Nanobody replacements against an RNA polymerase sigma-70 region 4 domain

A lone tyrosine supplied the only aromatic ring in a mostly helical site otherwise dominated by aliphatic and charged side chains. The site belonged to an RNA polymerase sigma-70 region 4 domain-containing protein from the Patescibacteria group, and the binder was a 126-residue nanobody. All structures and binding changes here were computed from predicted interfaces, not measured.

Target sequence: MSSKANKTVGYLLSLIKSSDKLNAREKDILTGRIKGETLKKIGKRYEVTAERIRQKEEEAILKLKKNIYQLILFSKLDNKINK

Starting nanobody: EVQLLESGGGLVQAGDSLRLSCAASGRTSSITNMGWFRQAPGKEREFVAAINLLIDSTYYADSVKGRFTISRDNAKNTVYLQMNSLKPEDTAIYYCAASTSLAVRRAQFKAYYRYWGQGTQVTVSS

Co-folded model of the target and the binder:
Amino acid sequence: MSSKANKTVGYLLSLIKSSDKLNAREKDILTGRIKGETLKKIGKRYEVTAERIRQKEEEAILKLKKNIYQLILFSKLDNKINK
Amino acid sequence: EVQLLESGGGLVQAGDSLRLSCAASGRTSSITNMGWFRQAPGKEREFVAAINLLIDSTYYADSVKGRFTISRDNAKNTVYLQMNSLKPEDTAIYYCAASTSLAVRRAQFKAYYRYWGQGTQVTVSS
Repeated sequence: MSSKANKTVGYLLSLIKSSDKLNAREKDILTGRIKGETLKKIGKRYEVTAERIRQKEEEAILKLKKNIYQLILFSKLDNKINK
Repeated sequence: EVQLLESGGGLVQAGDSLRLSCAASGRTSSITNMGWFRQAPGKEREFVAAINLLIDSTYYADSVKGRFTISRDNAKNTVYLQMNSLKPEDTAIYYCAASTSLAVRRAQFKAYYRYWGQGTQVTVSS
């Protein structure tokens, strides 16, 4: 169970890092959240409210969802070609 | 704001199956994980199963592994818990839960989940 969760985190971190659709702030917010940082802590870093960070996280999650769908399709094709 | 509505609970006999549903409505776009918890009389609310909605990875408590299956329907923002080979010890109120956090390692903990349904009773008679 924890091993499967660790793989999920690793995969998500890799997708965030490699995304060309997320800007640096969006990547930092999502990375911090996946690592367990609070909205308040991130908000203090960017001098905005926790609610503003939550809104930015929501927007970035939508962008990430679109990227993940495309990458799942690539992963299925890659498995057929490369094993 | 997210609302969760469970359905599908009931009274069954040991060995029977039940399928629970949880419909999410409202601001569902930020939900990253959904799961099921249960609470038997006199006990703490305990983790049952969760699904990561980003990559469809699933997680189960050891006590239900192999008997319960969590799944989802993307078109309806609905998550299901298929419960097979039910035992009297599965008797509990089952709660649907949703999280907007990417801290997915915490998905077995109730504090990870921001939104909760009202629960649906499952009673398994011996």

Residues were numbered sequentially along each chain, without an antibody numbering scheme. Each round altered the nanobody and was compared with the best design so far, initially the starting sequence, which had no reliably predicted binding position.

Round 1. The replacement p.Thr58Lys, in CDR2, left predicted binding about the same. The new lysine only grazed target Lys4, and a glancing encounter between positively charged side chains would be expected to offer little. The starting design was retained.

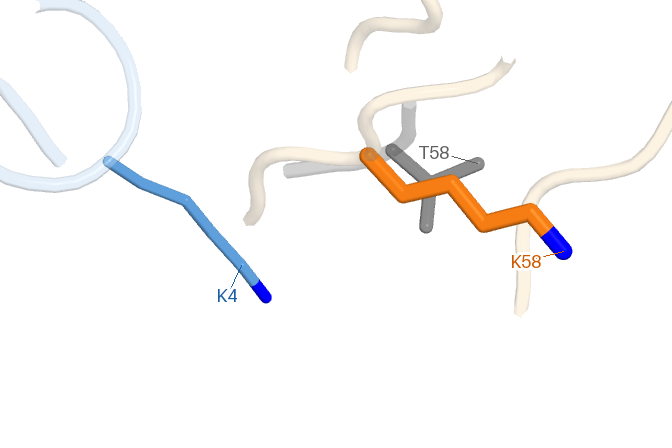
The p.Thr58Lys replacement near target Lys4, with the old side chain gray, the new one orange and target residues blue. The close-ups each come from a single predicted structure, whose polar contacts are dashed; the text goes by what most predictions agree on, which may be fewer bonds.

Round 2. Together, p.Arg27His in CDR1 and p.Leu54Tyr and p.Ser57Tyr in CDR2 were predicted to impair binding. The changes put rings in place of flexible or small side chains, but with no dependable pose before or after, the loss could not be traced to any of them. The set was dropped.

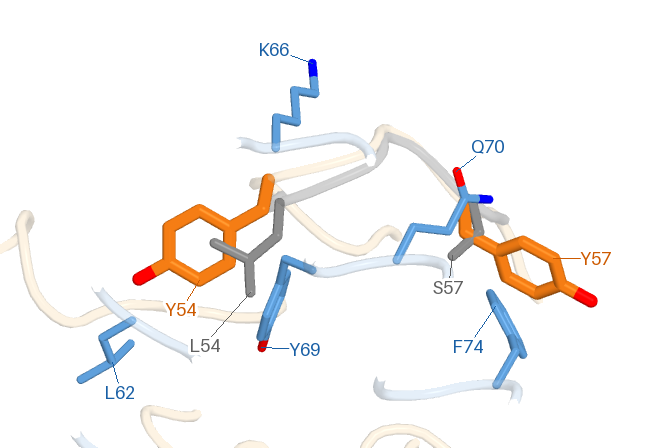
The p.Leu54Tyr and p.Ser57Tyr replacements with target Leu62, Lys66, Tyr69, Gln70 and Phe74, the old binder laid onto the new pose.

Round 3. With p.Ile55Val in CDR2, the modelled interaction hardly changed. Valine kept isoleucine's branched, hydrophobic character with one carbon fewer. The nanobody's placement remained uncertain, and the starting design stayed.

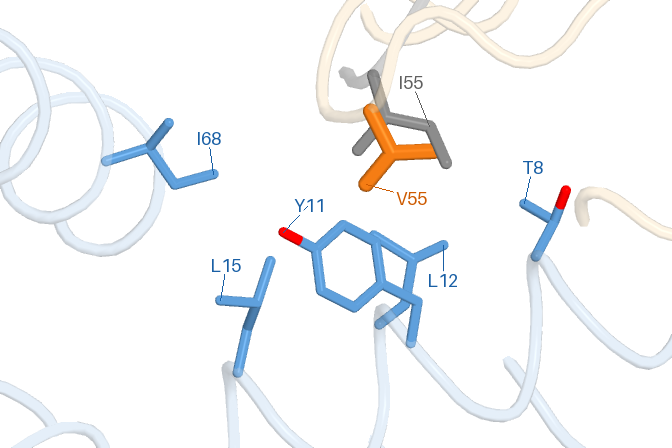
The p.Ile55Val replacement with target Thr8, Tyr11, Leu12, Leu15 and Ile68.

Round 4. In CDR3, p.Ser101Lys brought a predicted loss. A short hydroxyl side chain gave way to a long, positive one, which might have been harder to accommodate, although neither version docked convincingly enough to show why. It was discarded.

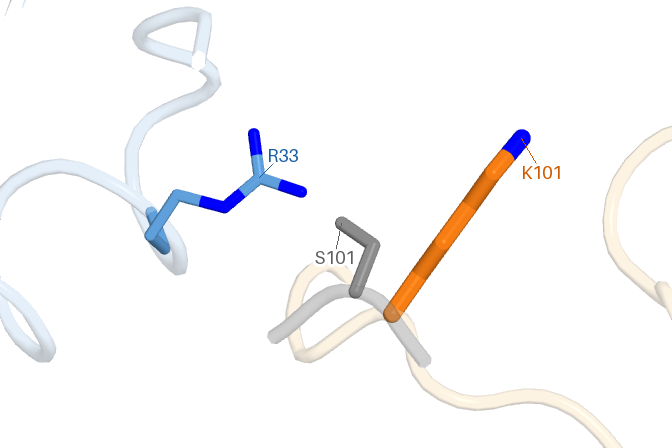
The p.Ser101Lys replacement with target Arg33.

Round 5. The neighbouring CDR3 replacement p.Thr100Ser made no appreciable difference to predicted binding. It preserved the hydroxyl and removed a methyl group, leaving the pose unresolved. Thr100 was kept.

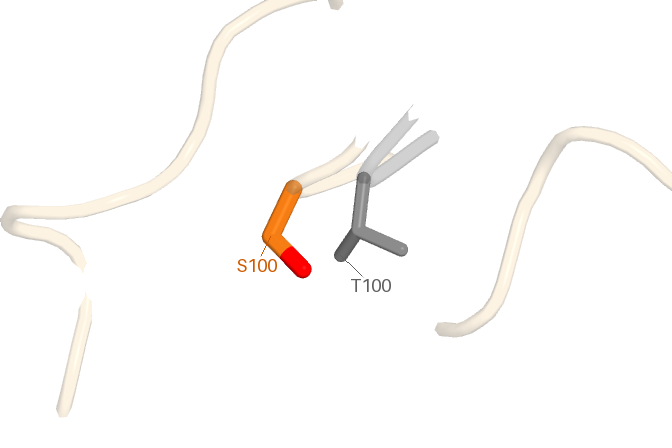
The p.Thr100Ser replacement, with no target residue close enough to draw.

Round 6. Combining p.Ser29Tyr in CDR1 with p.Ala103Gly and p.Arg114Tyr in CDR3 was predicted to destabilize the complex. The combination added aromatic bulk, allowed more backbone freedom and removed a positive charge. No trustworthy contacts were available to separate these effects, and all were set aside.

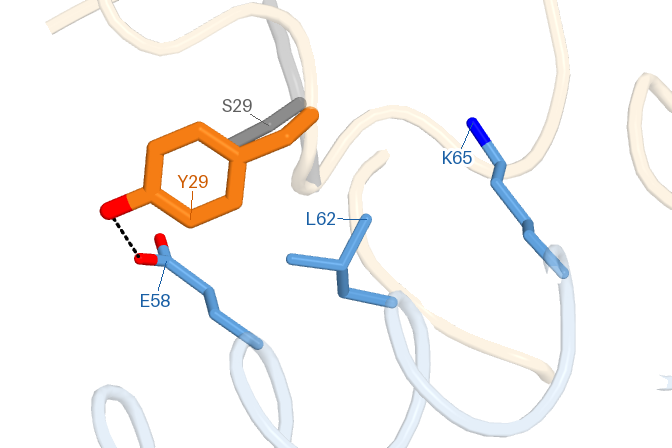
The p.Ser29Tyr replacement with target Glu58, Leu62 and Lys65.

Round 7. For p.Leu54Ile in CDR2, the predicted effect was neutral. These hydrophobic isomers differed only in where the side chain branched, and neither gave a settled binding position. Leucine remained.

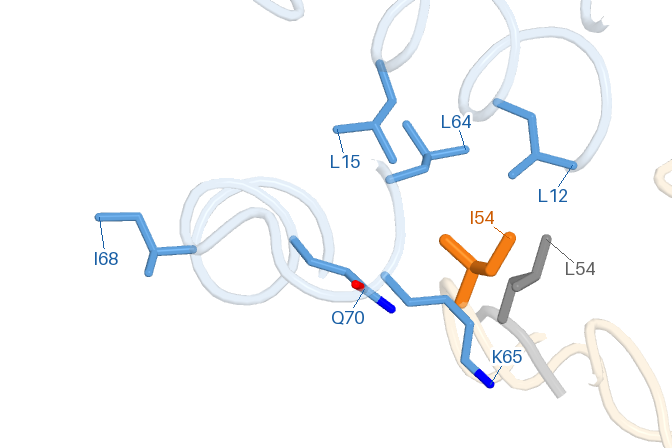
The p.Leu54Ile replacement with target Leu12, Leu15, Leu64, Lys65, Ile68 and Gln70.

Round 8. The CDR1 replacement p.Thr28Trp produced neither a predicted gain nor a loss. Tryptophan offered a much larger surface, but the model still could not place the nanobody with confidence. The starting sequence remained the best design so far.

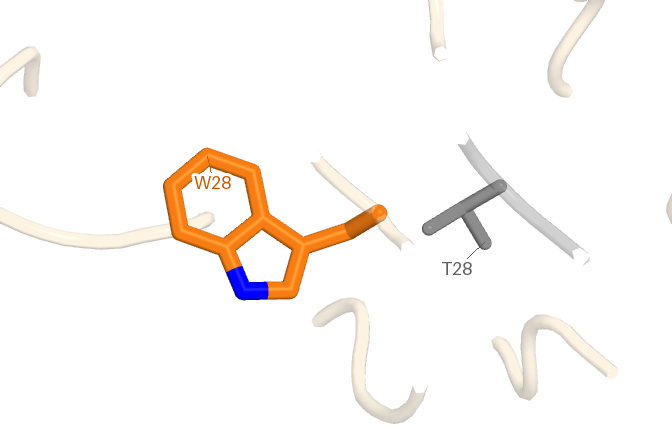
The p.Thr28Trp replacement, with no target residue near enough to show.

Round 9. Made together, p.Ile55Val in CDR2 and p.Arg105Leu and p.Phe109Ser in CDR3 were predicted to improve binding. A credible pose emerged: nanobody Val55 lay against target Tyr11 and Leu12, and nanobody Leu105 against target Val9, while Ser109 made no lasting contact. These nonpolar pairings plausibly helped by shielding hydrophobic surface from water. Val55 alone had been neutral in round 3, so one or both CDR3 changes seemed necessary, but no single replacement could be credited. All three were carried forward.

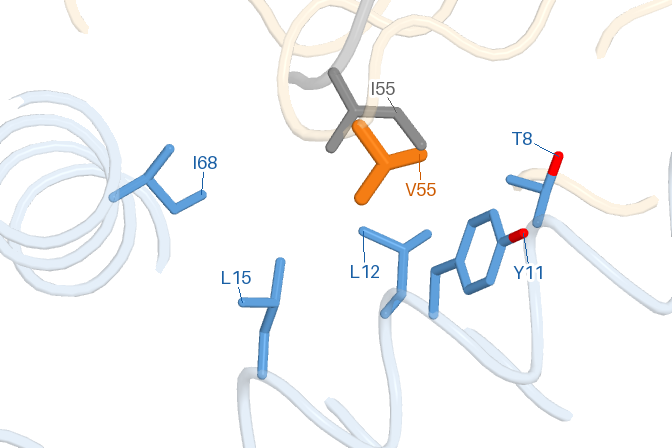
The p.Ile55Val replacement among target Thr8, Tyr11, Leu12, Leu15 and Ile68.

Round 10. The modelled interaction got weaker with p.Ser101Gly in CDR3. Nanobody Ser101 had hydrogen-bonded to target Arg33 and Glu57; with glycine, the pose became unreliable. A hydroxyl can both accept and donate hydrogen bonds, suiting such oppositely charged partners. Since lysine had also fared worse here, the position probably needed that compact polar group. Serine stayed.

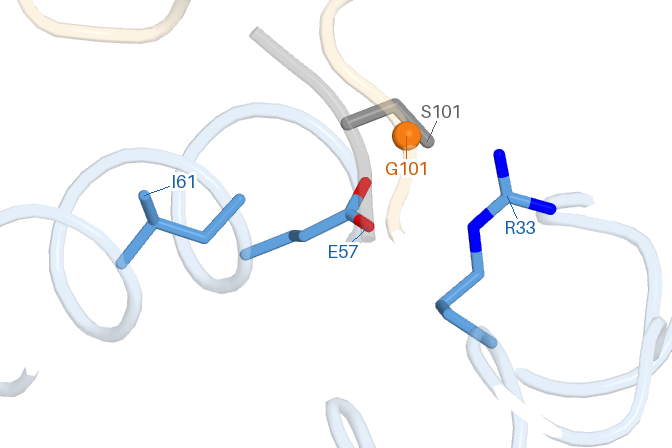
The p.Ser101Gly replacement with target Arg33, Glu57 and Ile61.

Round 11. After p.Ser29Asn in CDR1, predicted binding was essentially unchanged. Both residues formed a backbone hydrogen bond with target Lys65, a contact that need not depend on the nanobody's side chain. Asparagine also rested against target Leu62, and nanobody Leu105 picked up target Met1, without evident benefit. Ser29 was retained.

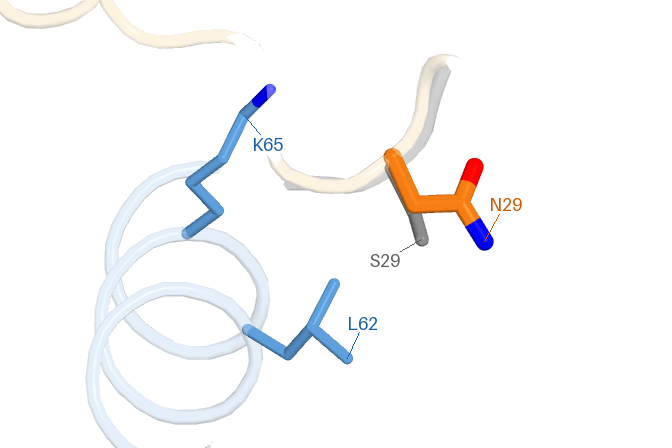
The p.Ser29Asn replacement with target Leu62 and Lys65.

Round 12. The combination of p.Asn52Phe in CDR2 with p.Leu105Arg and p.Arg106Pro in CDR3 caused a large predicted loss. Nanobody Asn52 had only brushed target Thr8 and Leu12, Leu105 had contacted target Val9, and Arg106 had no persistent partner. Afterwards, no dependable pose remained. Crowding by phenylalanine, a charge beside nonpolar Val9, or a loop constrained by proline could each have contributed. None was adopted.

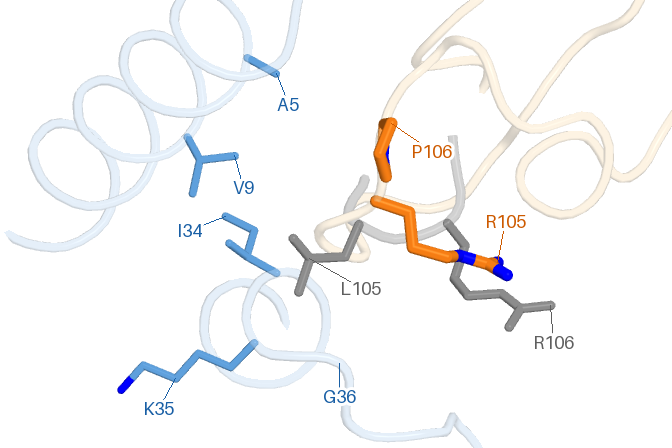
The p.Leu105Arg and p.Arg106Pro replacements with target Ala5, Val9, Ile34, Lys35 and Gly36.

Round 13. In CDR2, p.Tyr59Asn was predicted to stabilize the complex. The tyrosine had leaned on target Lys4 and Thr8 and hydrogen-bonded to Thr8, whereas asparagine held no regular target contact. Elsewhere, nanobody Arg114 gained a salt bridge with target Glu58. The local losses did not explain the gain, though removing the ring may have let the nanobody settle differently. This became the best design so far.

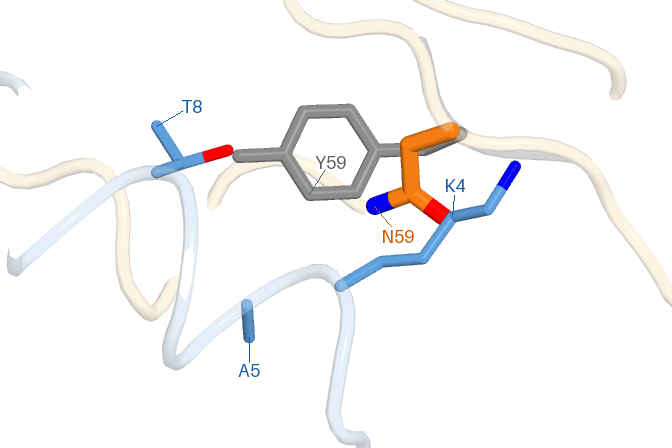
The p.Tyr59Asn replacement with target Lys4, Ala5 and Thr8.

Round 14. For p.Leu102Trp in CDR3, the predicted effect was strongly negative. Nanobody Leu102 had nestled among target Leu12, Leu30, Ile34 and Ile61, with a backbone hydrogen bond to target Glu57. With tryptophan, the model lost a well-defined pose. The broad, rigid ring was probably too large for an aliphatic pocket that accommodated leucine, so Leu102 was kept.

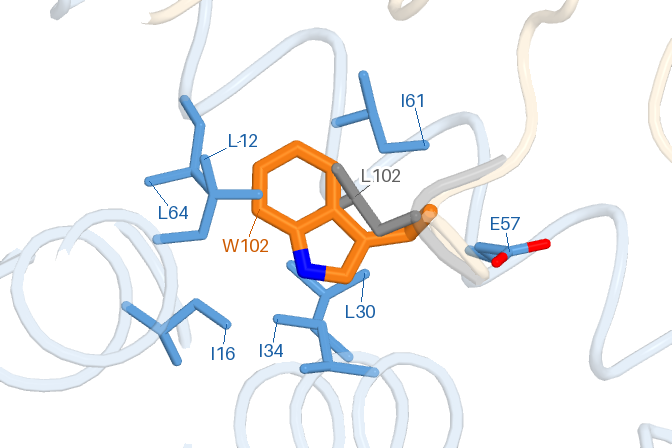
The p.Leu102Trp replacement with target Leu12, Ile16, Leu30, Ile34, Glu57, Ile61 and Leu64.

Round 15. The CDR2 replacement p.Ser57Thr yielded a predicted gain. Threonine preserved serine's hydrogen bond to target Thr8 and added packing against Thr8 and Tyr11, plausibly through its extra methyl group. Around target Glu58, nanobody Ser30 gained a hydrogen bond and close contact, while nanobody Thr100 lost its hydrogen bond and Arg114 its salt bridge, so the effect may not have been purely local. Thr57 was carried forward.

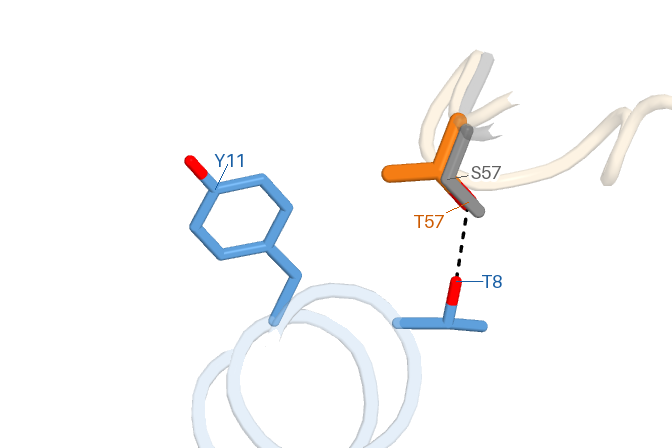
The p.Ser57Thr replacement with target Thr8 and Tyr11.

Round 16. With p.Asn33Asp in CDR1, the modelled interaction got stronger. Neither residue consistently touched the target. Nanobody Thr100 recovered its hydrogen bond to target Glu58 and packed against it, while nanobody Ser30 let go of Glu58. The new negative charge might have influenced loop arrangement or longer-range electrostatics, but the contacts gave no clear explanation. Asp33 was kept.

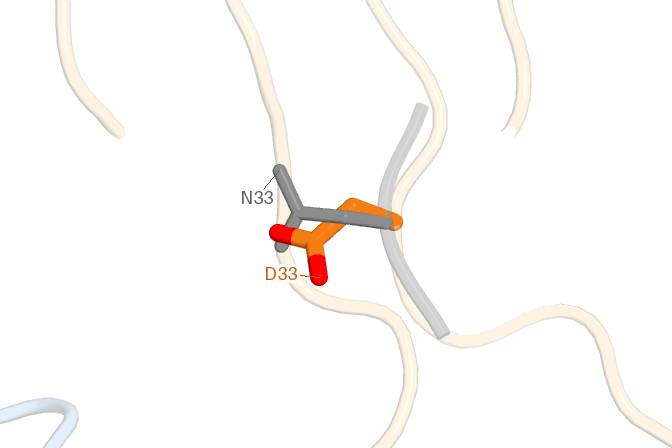
The p.Asn33Asp replacement, with no target residue within drawing range.

The overall best design carried p.Asn33Asp, p.Ile55Val, p.Ser57Thr, p.Tyr59Asn, p.Arg105Leu and p.Phe109Ser. It was predicted to bind far better than the starting nanobody, through a confidently modelled interface.

Final nanobody: EVQLLESGGGLVQAGDSLRLSCAASGRTSSITDMGWFRQAPGKEREFVAAINLLVDTTNYADSVKGRFTISRDNAKNTVYLQMNSLKPEDTAIYYCAASTSLAVLRAQSKAYYRYWGQGTQVTVSS

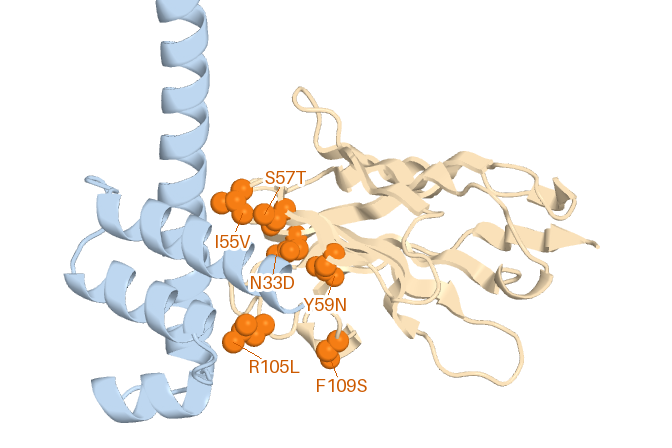
The whole final complex, with the target pale blue, the binder pale orange and side chains differing from the start as orange spheres.

For this target, the predictions favored moderately sized aliphatic side chains on the hydrophobic helical surface. Nanobody Leu102 occupied the pocket formed by target Leu12, Leu30, Ile34 and Ile61, and nanobody Leu54 covered target Leu12, Leu64, Lys65 and Ile68. Nanobody Val55 met target Tyr11 and Leu12, while Val104 met target Thr8 and Leu12. Nanobody Leu105 ended up against target Lys35, though its individual value was never isolated.

At the polar contacts, the predictions favored small hydroxyl side chains: nanobody Ser101 for target Arg33 and Glu57, Thr100 for target Glu58, and Thr57, preferred over serine, for target Thr8 and the neighbouring Tyr11 ring. CDR1 residues 28, 29 and 31 held target Lys65 through backbone hydrogen bonds. Nanobody Arg114 formed a salt bridge with target Glu58 in the final model, but also lay near the like-charged target Arg54. Away from direct contact, aspartate at nanobody position 33 and asparagine at 59 were preferred, for uncertain reasons.

The predictions argued most clearly against tryptophan at nanobody position 102 and against lysine or glycine at 101. Every combination that introduced an aromatic ring also fared worse, although no single replacement in those sets could be blamed.